Editing a minibinder against a polyphosphate polymerase domain

The target is a polyphosphate polymerase domain-containing protein from Bacteroidota.

Target sequence: MRYERKYRIEDASWREVEAAVLRVPLSFQTSYPDRTVNSIYLDSSDLEALQDNLSGIANRIKYRIRWYGKDLKNVKKPSLEKKIRLNQLGTKEHFAMPDFHIEKGFDLTDFILKNSSVGMTLQPVVLVQYVRSYYESFDKKVRATIDRELTYFHFQGSLFFENKKVEDEAVILEIKYAAELDGQLDGVFQNLPFRLGKNSKFVAGMFGHYY

Starting binder: MEEYFTEEELKEILEVLEELKEYLSEKVEEKIKEKEKKYGKFEVLDVNHYLQIHAVDDDNILVSVELEVEILNKKTFEFENISKKASAIIPRKR

Co-folded model of the target and the binder:
Amino acid sequence: MRYERKYRIEDASWREVEAAVLRVPLSFQTSYPDRTVNSIYLDSSDLEALQDNLSGIANRIKYRIRWYGKDLKNVKKPSLEKKIRLNQLGTKEHFAMPDFHIEKGFDLTDFILKNSSVGMTLQPVVLVQYVRSYYESFDKKVRATIDRELTYFHFQGSLFFENKKVEDEAVILEIKYAAELDGQLDGVFQNLPFRLGKNSKFVAGMFGHYY
Amino acid sequence: MEEYFTEEELKEILEVLEELKEYLSEKVEEKIKEKEKKYGKFEVLDVNHYLQIHAVDDDNILVSVELEVEILNKKTFEFENISKKASAIIPRKR
Repeated sequence: MRYERKYRIEDASWREVEAAVLRVPLSFQTSYPDRTVNSIYLDSSDLEALQDNLSGIANRIKYRIRWYGKDLKNVKKPSLEKKIRLNQLGTKEHFAMPDFHIEKGFDLTDFILKNSSVGMTLQPVVLVQYVRSYYESFDKKVRATIDRELTYFHFQGSLFFENKKVEDEAVILEIKYAAELDGQLDGVFQNLPFRLGKNSKFVAGMFGHYY
Repeated sequence: MEEYFTEEELKEILEVLEELKEYLSEKVEEKIKEKEKKYGKFEVLDVNHYLQIHAVDDDNILVSVELEVEILNKKTFEFENISKKASAIIPRKR
């Protein structure tokens, strides 16, 4: 089993968070180039998933469209991601989709239905963009990511408006390691020099489940 | 994609996707067992299927699956990835 710790940090810059991660005595180093991540979160057209969330019942299947790069509307190499939450194992399916451009007259719901194996109508809800930095401990036992420049746009139909962006000043730190290592590592991360949320679920409110 | 797939084509595409996923699951399991003989026990952490469907020409559809599995070595607690790919071609049924 793997521990996944997600912290919403509102009282430090991402450079301060990075510096703190690099000072942890695990010899963290960058493990992958920074990239801009874009995710359109999708919901059913009859809002069943939203109603389940309001009743406190988590949706078992989540859909999003993901691509990389700064372009919000000229979407290149998008992937439709299906995340299936089961008791112990998360499974993801990534369907390669054709490039598309979000503009007046474009119907994203119809595009998804016609260009994927999904047999249901999916409506776009929100576009989330952030820059992700990637780190790994020298012994390769701990992975960390830092998300910054969080920006989101709410859809109206198949369109969103760039002048209605919402910016989030928080930095999201995610840390992953084998559960067997928690006794050694929990105290290391709890002693970071800024306030970290201990409730990993507080991030879900801003990003759904990052899926 | 040049055109939409027919309902009959979509049914066959879905069947082939499942067959490819099952085949790749078996190949990954074999690889894990091979590694376990040499490096100790592993635990599966994440399973990712990468699916591609497109018309190759007027007469054929390519269906591709890549299975990427993240595993944990239970002795060293290091993360590793195993990736396997498979594809099939099926005829168009216009």

Every structure and effect on binding described here is a computed prediction, and none has been measured.

The first variant carries H49F. His49 sits in the binder's first strand, where its backbone hydrogen-bonds to the target's Lys92 and His94. With H49F applied, predicted binding is enhanced. Phe49 keeps that backbone pairing and adds side-chain contact with the target's Thr91 and Glu93, although binder Thr76 loses a hydrogen bond to target Lys141. The larger, greasier ring probably covers the target's strand better. This variant becomes the template, the best design so far, on which further edits are made.

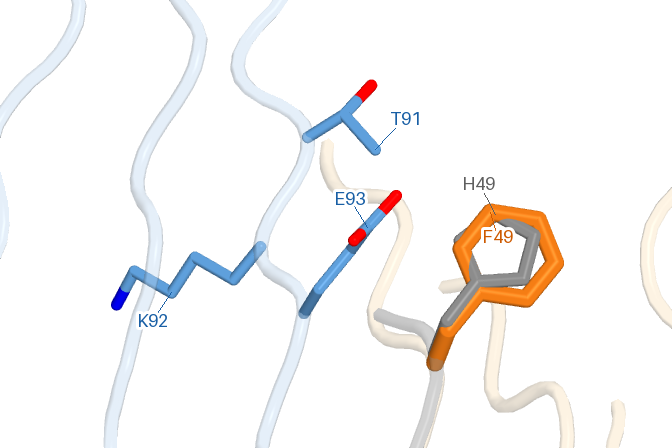
H49F beside target Thr91, Lys92 and Glu93, with the old side chain in gray, the new one in orange and target residues in blue. The close-ups each come from a single predicted structure, whose polar contacts are dashed; a bond that most other predictions lack is treated as absent in the text.

On the same binder strand, V47I replaces a valine that rests on the target's Thr91 and pairs through its backbone with Gly90 and Lys92. The variant is predicted to bind about as tightly as the template. Isoleucine reaches the target's Leu89 but gives up the hydrogen bond to Gly90, perhaps an even trade. Valine stays.

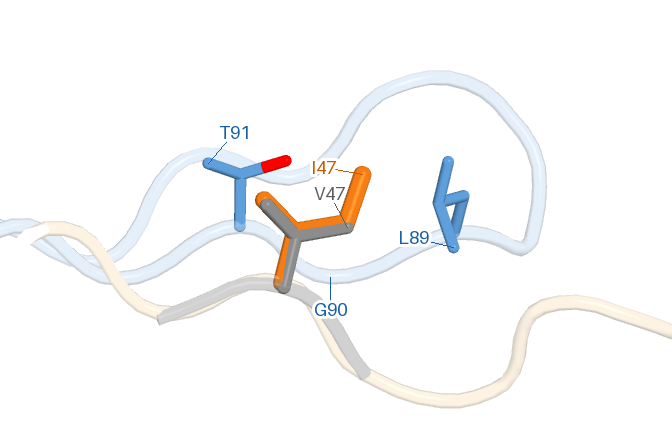
V47I with target Leu89, Gly90 and Thr91.

F77Y adds a hydroxyl to a ring in the binder's third strand that lies against the target's Ala178, Glu180 and Leu181. In a word, the prediction is neutral. Tyrosine touches the same residues, so the ring seems to be what matters, and the template keeps Phe77.

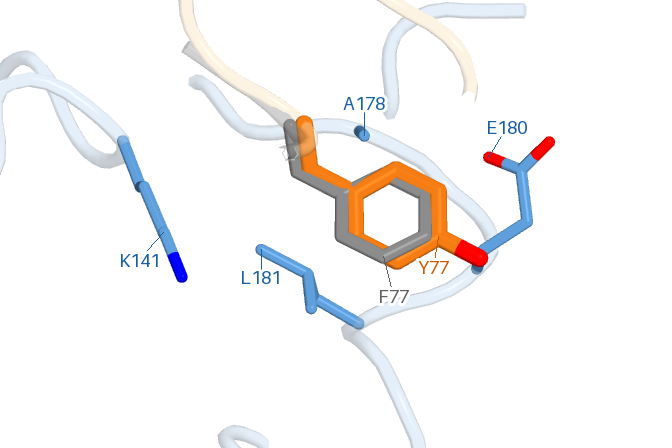
F77Y with target Lys141, Ala178, Glu180 and Leu181.

N48Q lengthens a first-strand side chain that hydrogen-bonds to the target's His94. The edit makes the binder less sticky in the model and is dropped. Gln48 still bonds to His94 and also leans on it, but binder Asp46 loses its salt bridge to target Arg2, and Val47 its backbone bond to Gly90. The extra length may nudge the strand out of place.

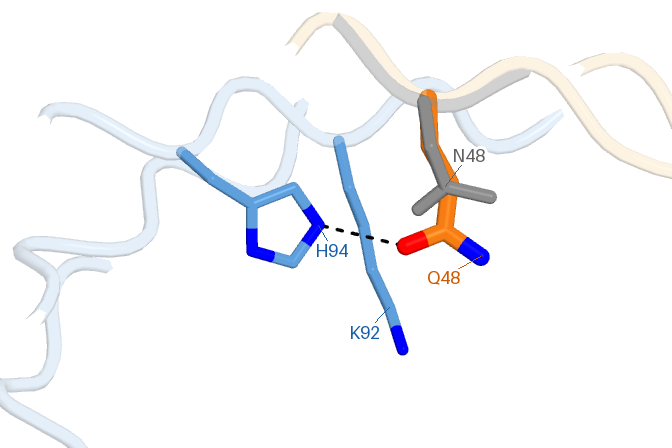
N48Q with target Lys92 and His94.

F77G removes the binder ring that covers the target's Ala178, Glu180 and Leu181. Binding is expected to go down. Glycine only grazes target Lys141, and the neighbors suffer too: binder Leu72 leaves Ala178, and Lys74 loses its salt bridge to Glu180. The ring probably anchors this whole corner, so it stays.

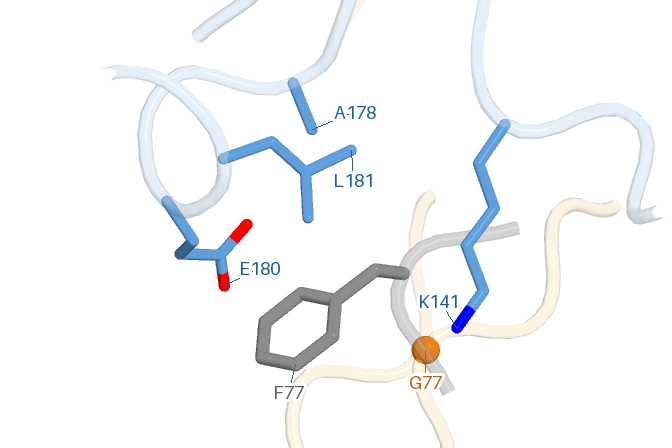
F77G with target Lys141, Ala178, Glu180 and Leu181.

E43M changes a glutamate in the binder's first strand that hydrogen-bonds to the backbone of the target's Met1. Predicted affinity falls sharply, and the edit is discarded. The model can no longer place the binder with confidence, so there are no new contacts to read. Methionine is a poor substitute for a carboxylate as a hydrogen-bond partner, which may contribute, though it hardly explains so large a drop.

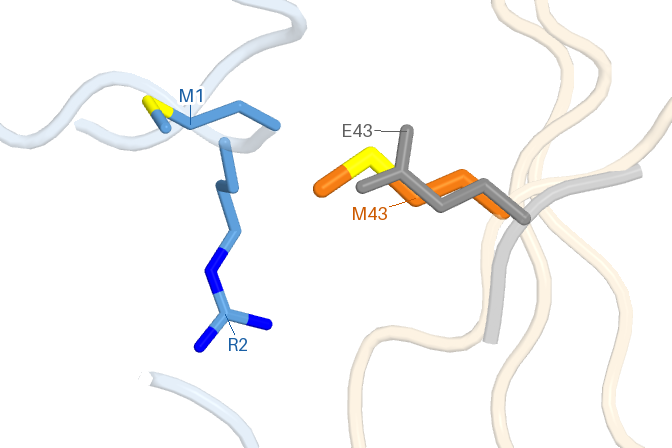
E43M laid onto the template's pose, with target Met1 and Arg2.

E80D shortens a third-strand binder residue that has no lasting contact with the target. With this edit, predicted binding is maintained. Aspartate keeps the charge and likewise stays clear of the target, which presumably explains the lack of effect. The template is unchanged.

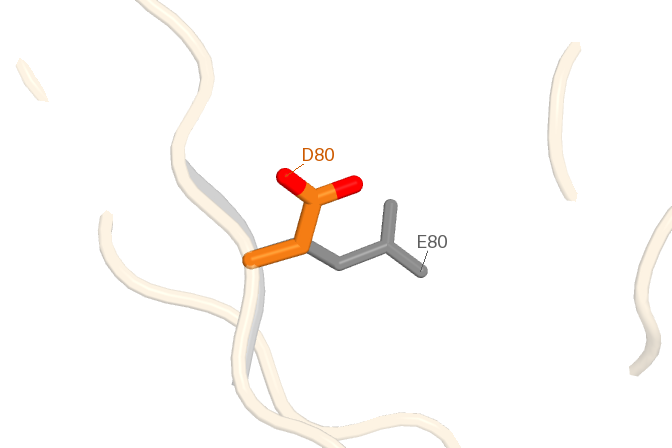
E80D, with no target residue near enough to be drawn.

V47E puts a charge in place of the binder valine that touches target Thr91 and pairs with Gly90 and Lys92. This variant may well bind as tightly as the template, going by the prediction. Glu47 keeps the backbone pairing, touches Leu89 and Thr91, and hydrogen-bonds to Thr91, while binder Phe79 slips off target Lys141. The position seems to depend more on its backbone than on its side chain. Valine is retained.

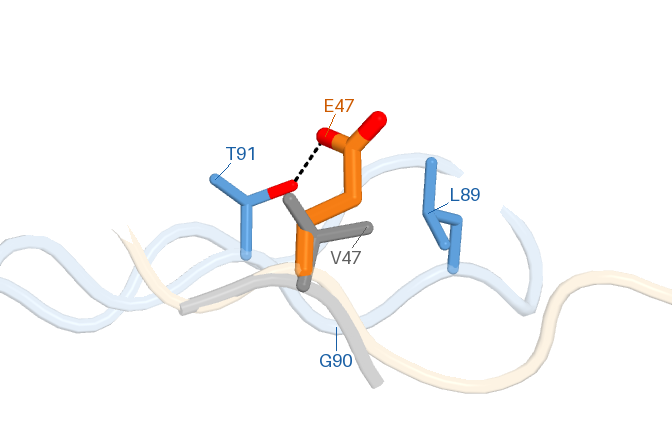
V47E with target Leu89, Gly90 and Thr91.

K21A trims a lysine in the binder's first helix that forms a salt bridge with the target's Glu93. The computed verdict is much worse. Alanine makes no consistent contact with the target, and Val47 loses its backbone bond to Gly90. A new hydrogen bond from binder Asn81 to target Arg143 does not compensate. The salt bridge likely ties the helix to the target's strand, and Lys21 is kept.

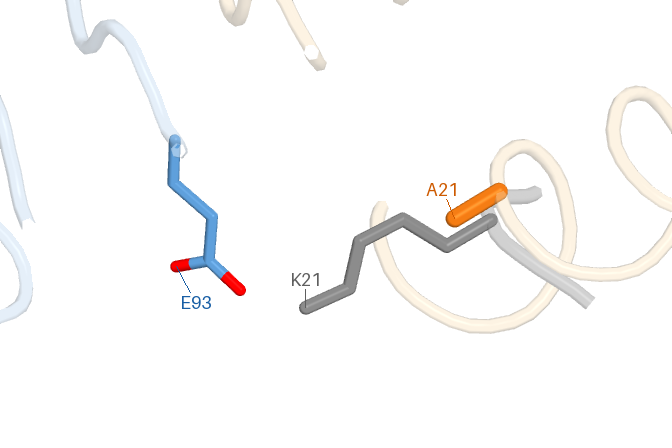
K21A with target Glu93.

N48E swaps the binder asparagine that bonds to target His94 for a longer, acidic residue. The modelled binder becomes less sticky. Glu48 still bonds to His94 and now touches Lys92, so the contacts alone do not explain the loss. Glutamate and glutamine share an extra methylene, which points to length as the problem. Asn48 remains.

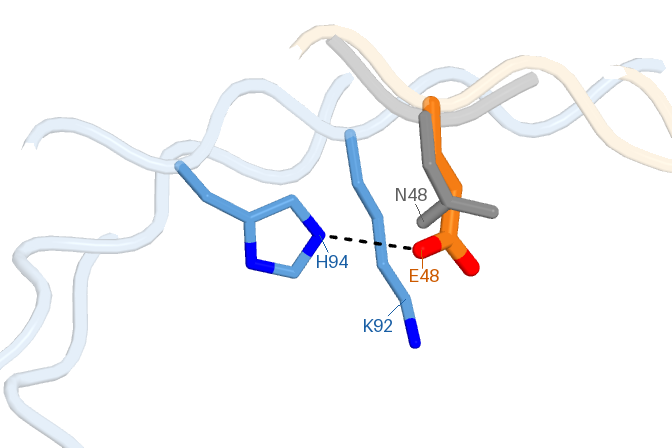
N48E with target Lys92 and His94.

E78Q neutralizes a glutamate in the binder's third strand that rests against the target's Lys141. Binding is expected to go up. Gln78 trades that contact for a hydrogen bond to the backbone of target Asp139. An amide can donate a hydrogen to a backbone carbonyl, which a carboxylate cannot, and shedding a negative charge near an aspartate may help too. The template now carries H49F and E78Q.

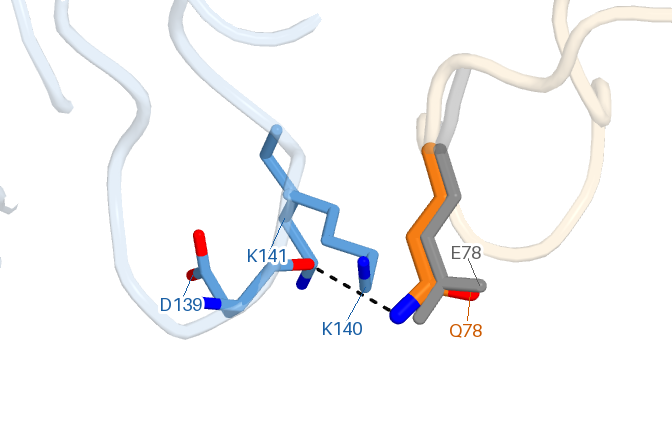
E78Q with target Asp139, Lys140 and Lys141.

I53P alters a residue farther along the binder's first strand, where isoleucine has no persistent contact with the target. Predicted affinity goes up. Pro53 settles against the target's Phe95, as does Leu17 from the binder's helix, and Gln78 picks up contact with Lys141. Proline often disrupts strands, but here it lies just beyond the stretch that pairs with the target, and it may bend the chain into a snug pocket for Phe95. I53P joins the template.

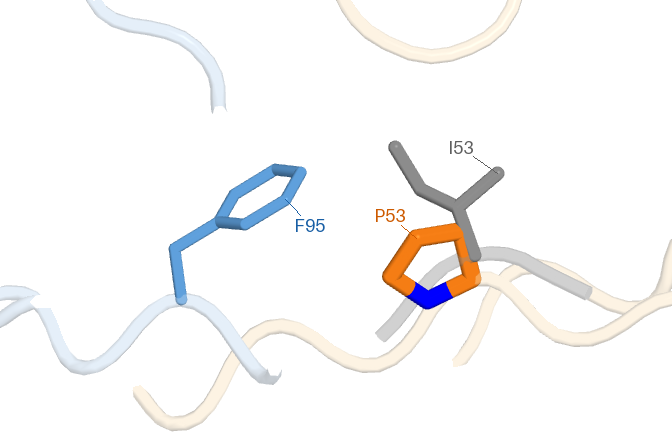
I53P with target Phe95.

E70R reverses the charge of a residue in the binder's second strand that forms salt bridges with the target's Arg2 and Arg143. With E70R applied, predicted binding is greatly reduced, and no reliable binding arrangement emerges. An arginine facing these arginines would replace attraction with repulsion, which is the likely cause. Glu70 stays.

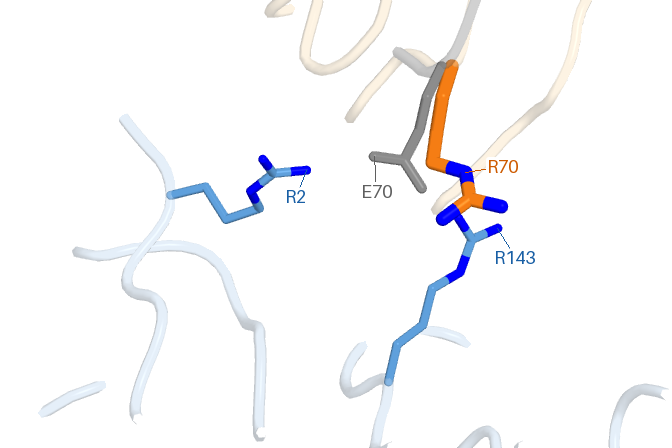
E70R laid onto the template's pose, with target Arg2 and Arg143.

N48D makes the binder's hydrogen-bond partner for target His94 acidic without lengthening it. The variant is predicted to bind about as well as the template. Asp48 keeps the bond, while elsewhere binder Glu18 comes near the similarly charged target Glu93. Aspartate is tolerated where glutamate and glutamine were not, albeit on an earlier template, which suggests that length matters more than charge here. The edit is not adopted.

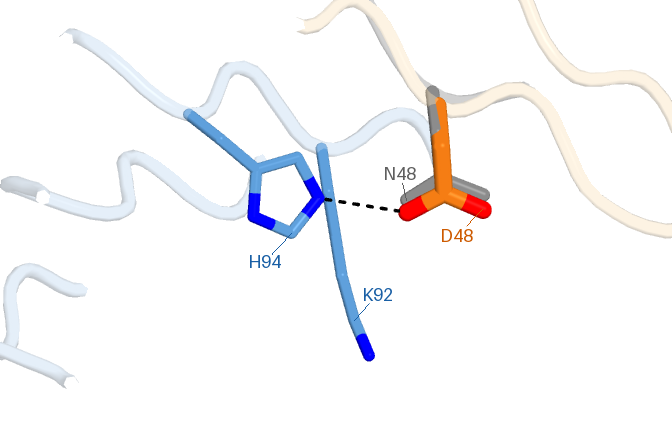
N48D with target Lys92 and His94.

V47I returns on the current template, where the binder's valine touches both Leu89 and Thr91 of the target and pairs with Lys92. The prediction, in a word, is neutral. Isoleucine keeps those contacts and this time adds the backbone bond to Gly90. That bond comes and goes between variants and seems to decide little alone. The template keeps Val47.

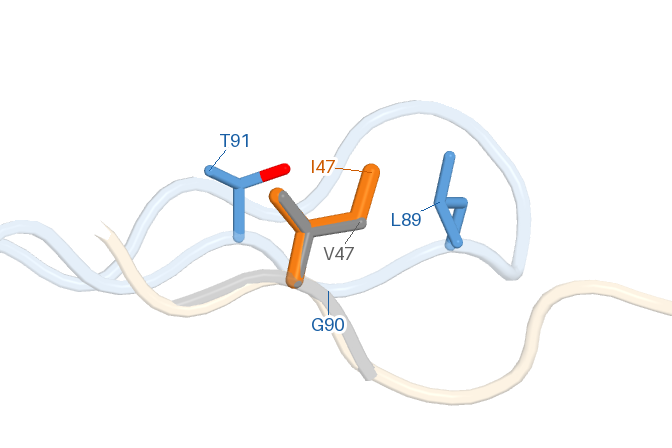
V47I on the updated template, with target Leu89, Gly90 and Thr91.

The best design overall combines H49F, E78Q and I53P. It is predicted to bind far better than the starting binder, with a confidently modelled interface.

Final binder: MEEYFTEEELKEILEVLEELKEYLSEKVEEKIKEKEKKYGKFEVLDVNFYLQPHAVDDDNILVSVELEVEILNKKTFQFENISKKASAIIPRKR

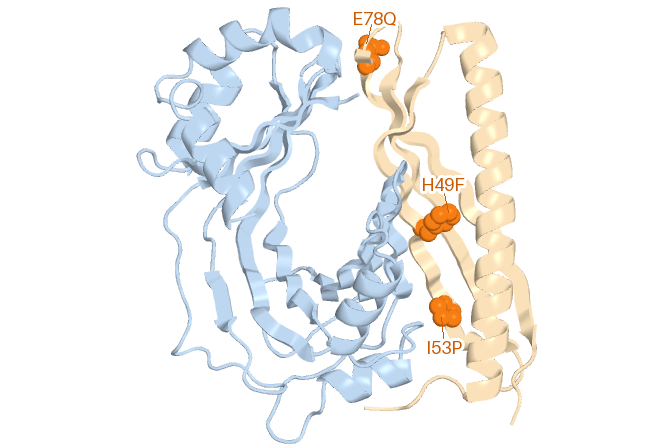
The final complex, with the target in pale blue, the binder in pale orange and side chains that differ from the start as orange spheres.

The predictions favor a binder whose strand pairs, through positions 47, 49 and 51, with the target's backbone from Lys92 to Ala96. Along that strand they favor phenylalanine at 49 over target Thr91 and Glu93, proline at 53 against Phe95, and a short asparagine or aspartate at 48 for His94. Position 47 accepts valine, isoleucine or glutamate. On the binder's third strand, they favor an aromatic ring at 77 over the target's Ala178, Glu180 and Leu181, and a neutral amide at 78 for the backbone of Asp139.

The model also favors keeping the binder's Lys21 opposite target Glu93, Glu43 at the backbone of Met1, and Glu70 between Arg2 and Arg143. The largest predicted losses come from replacing these residues, so avoid stripping their charges or reversing the one at 70. Lengthening position 48 or removing the ring at 77 is also expected to weaken binding.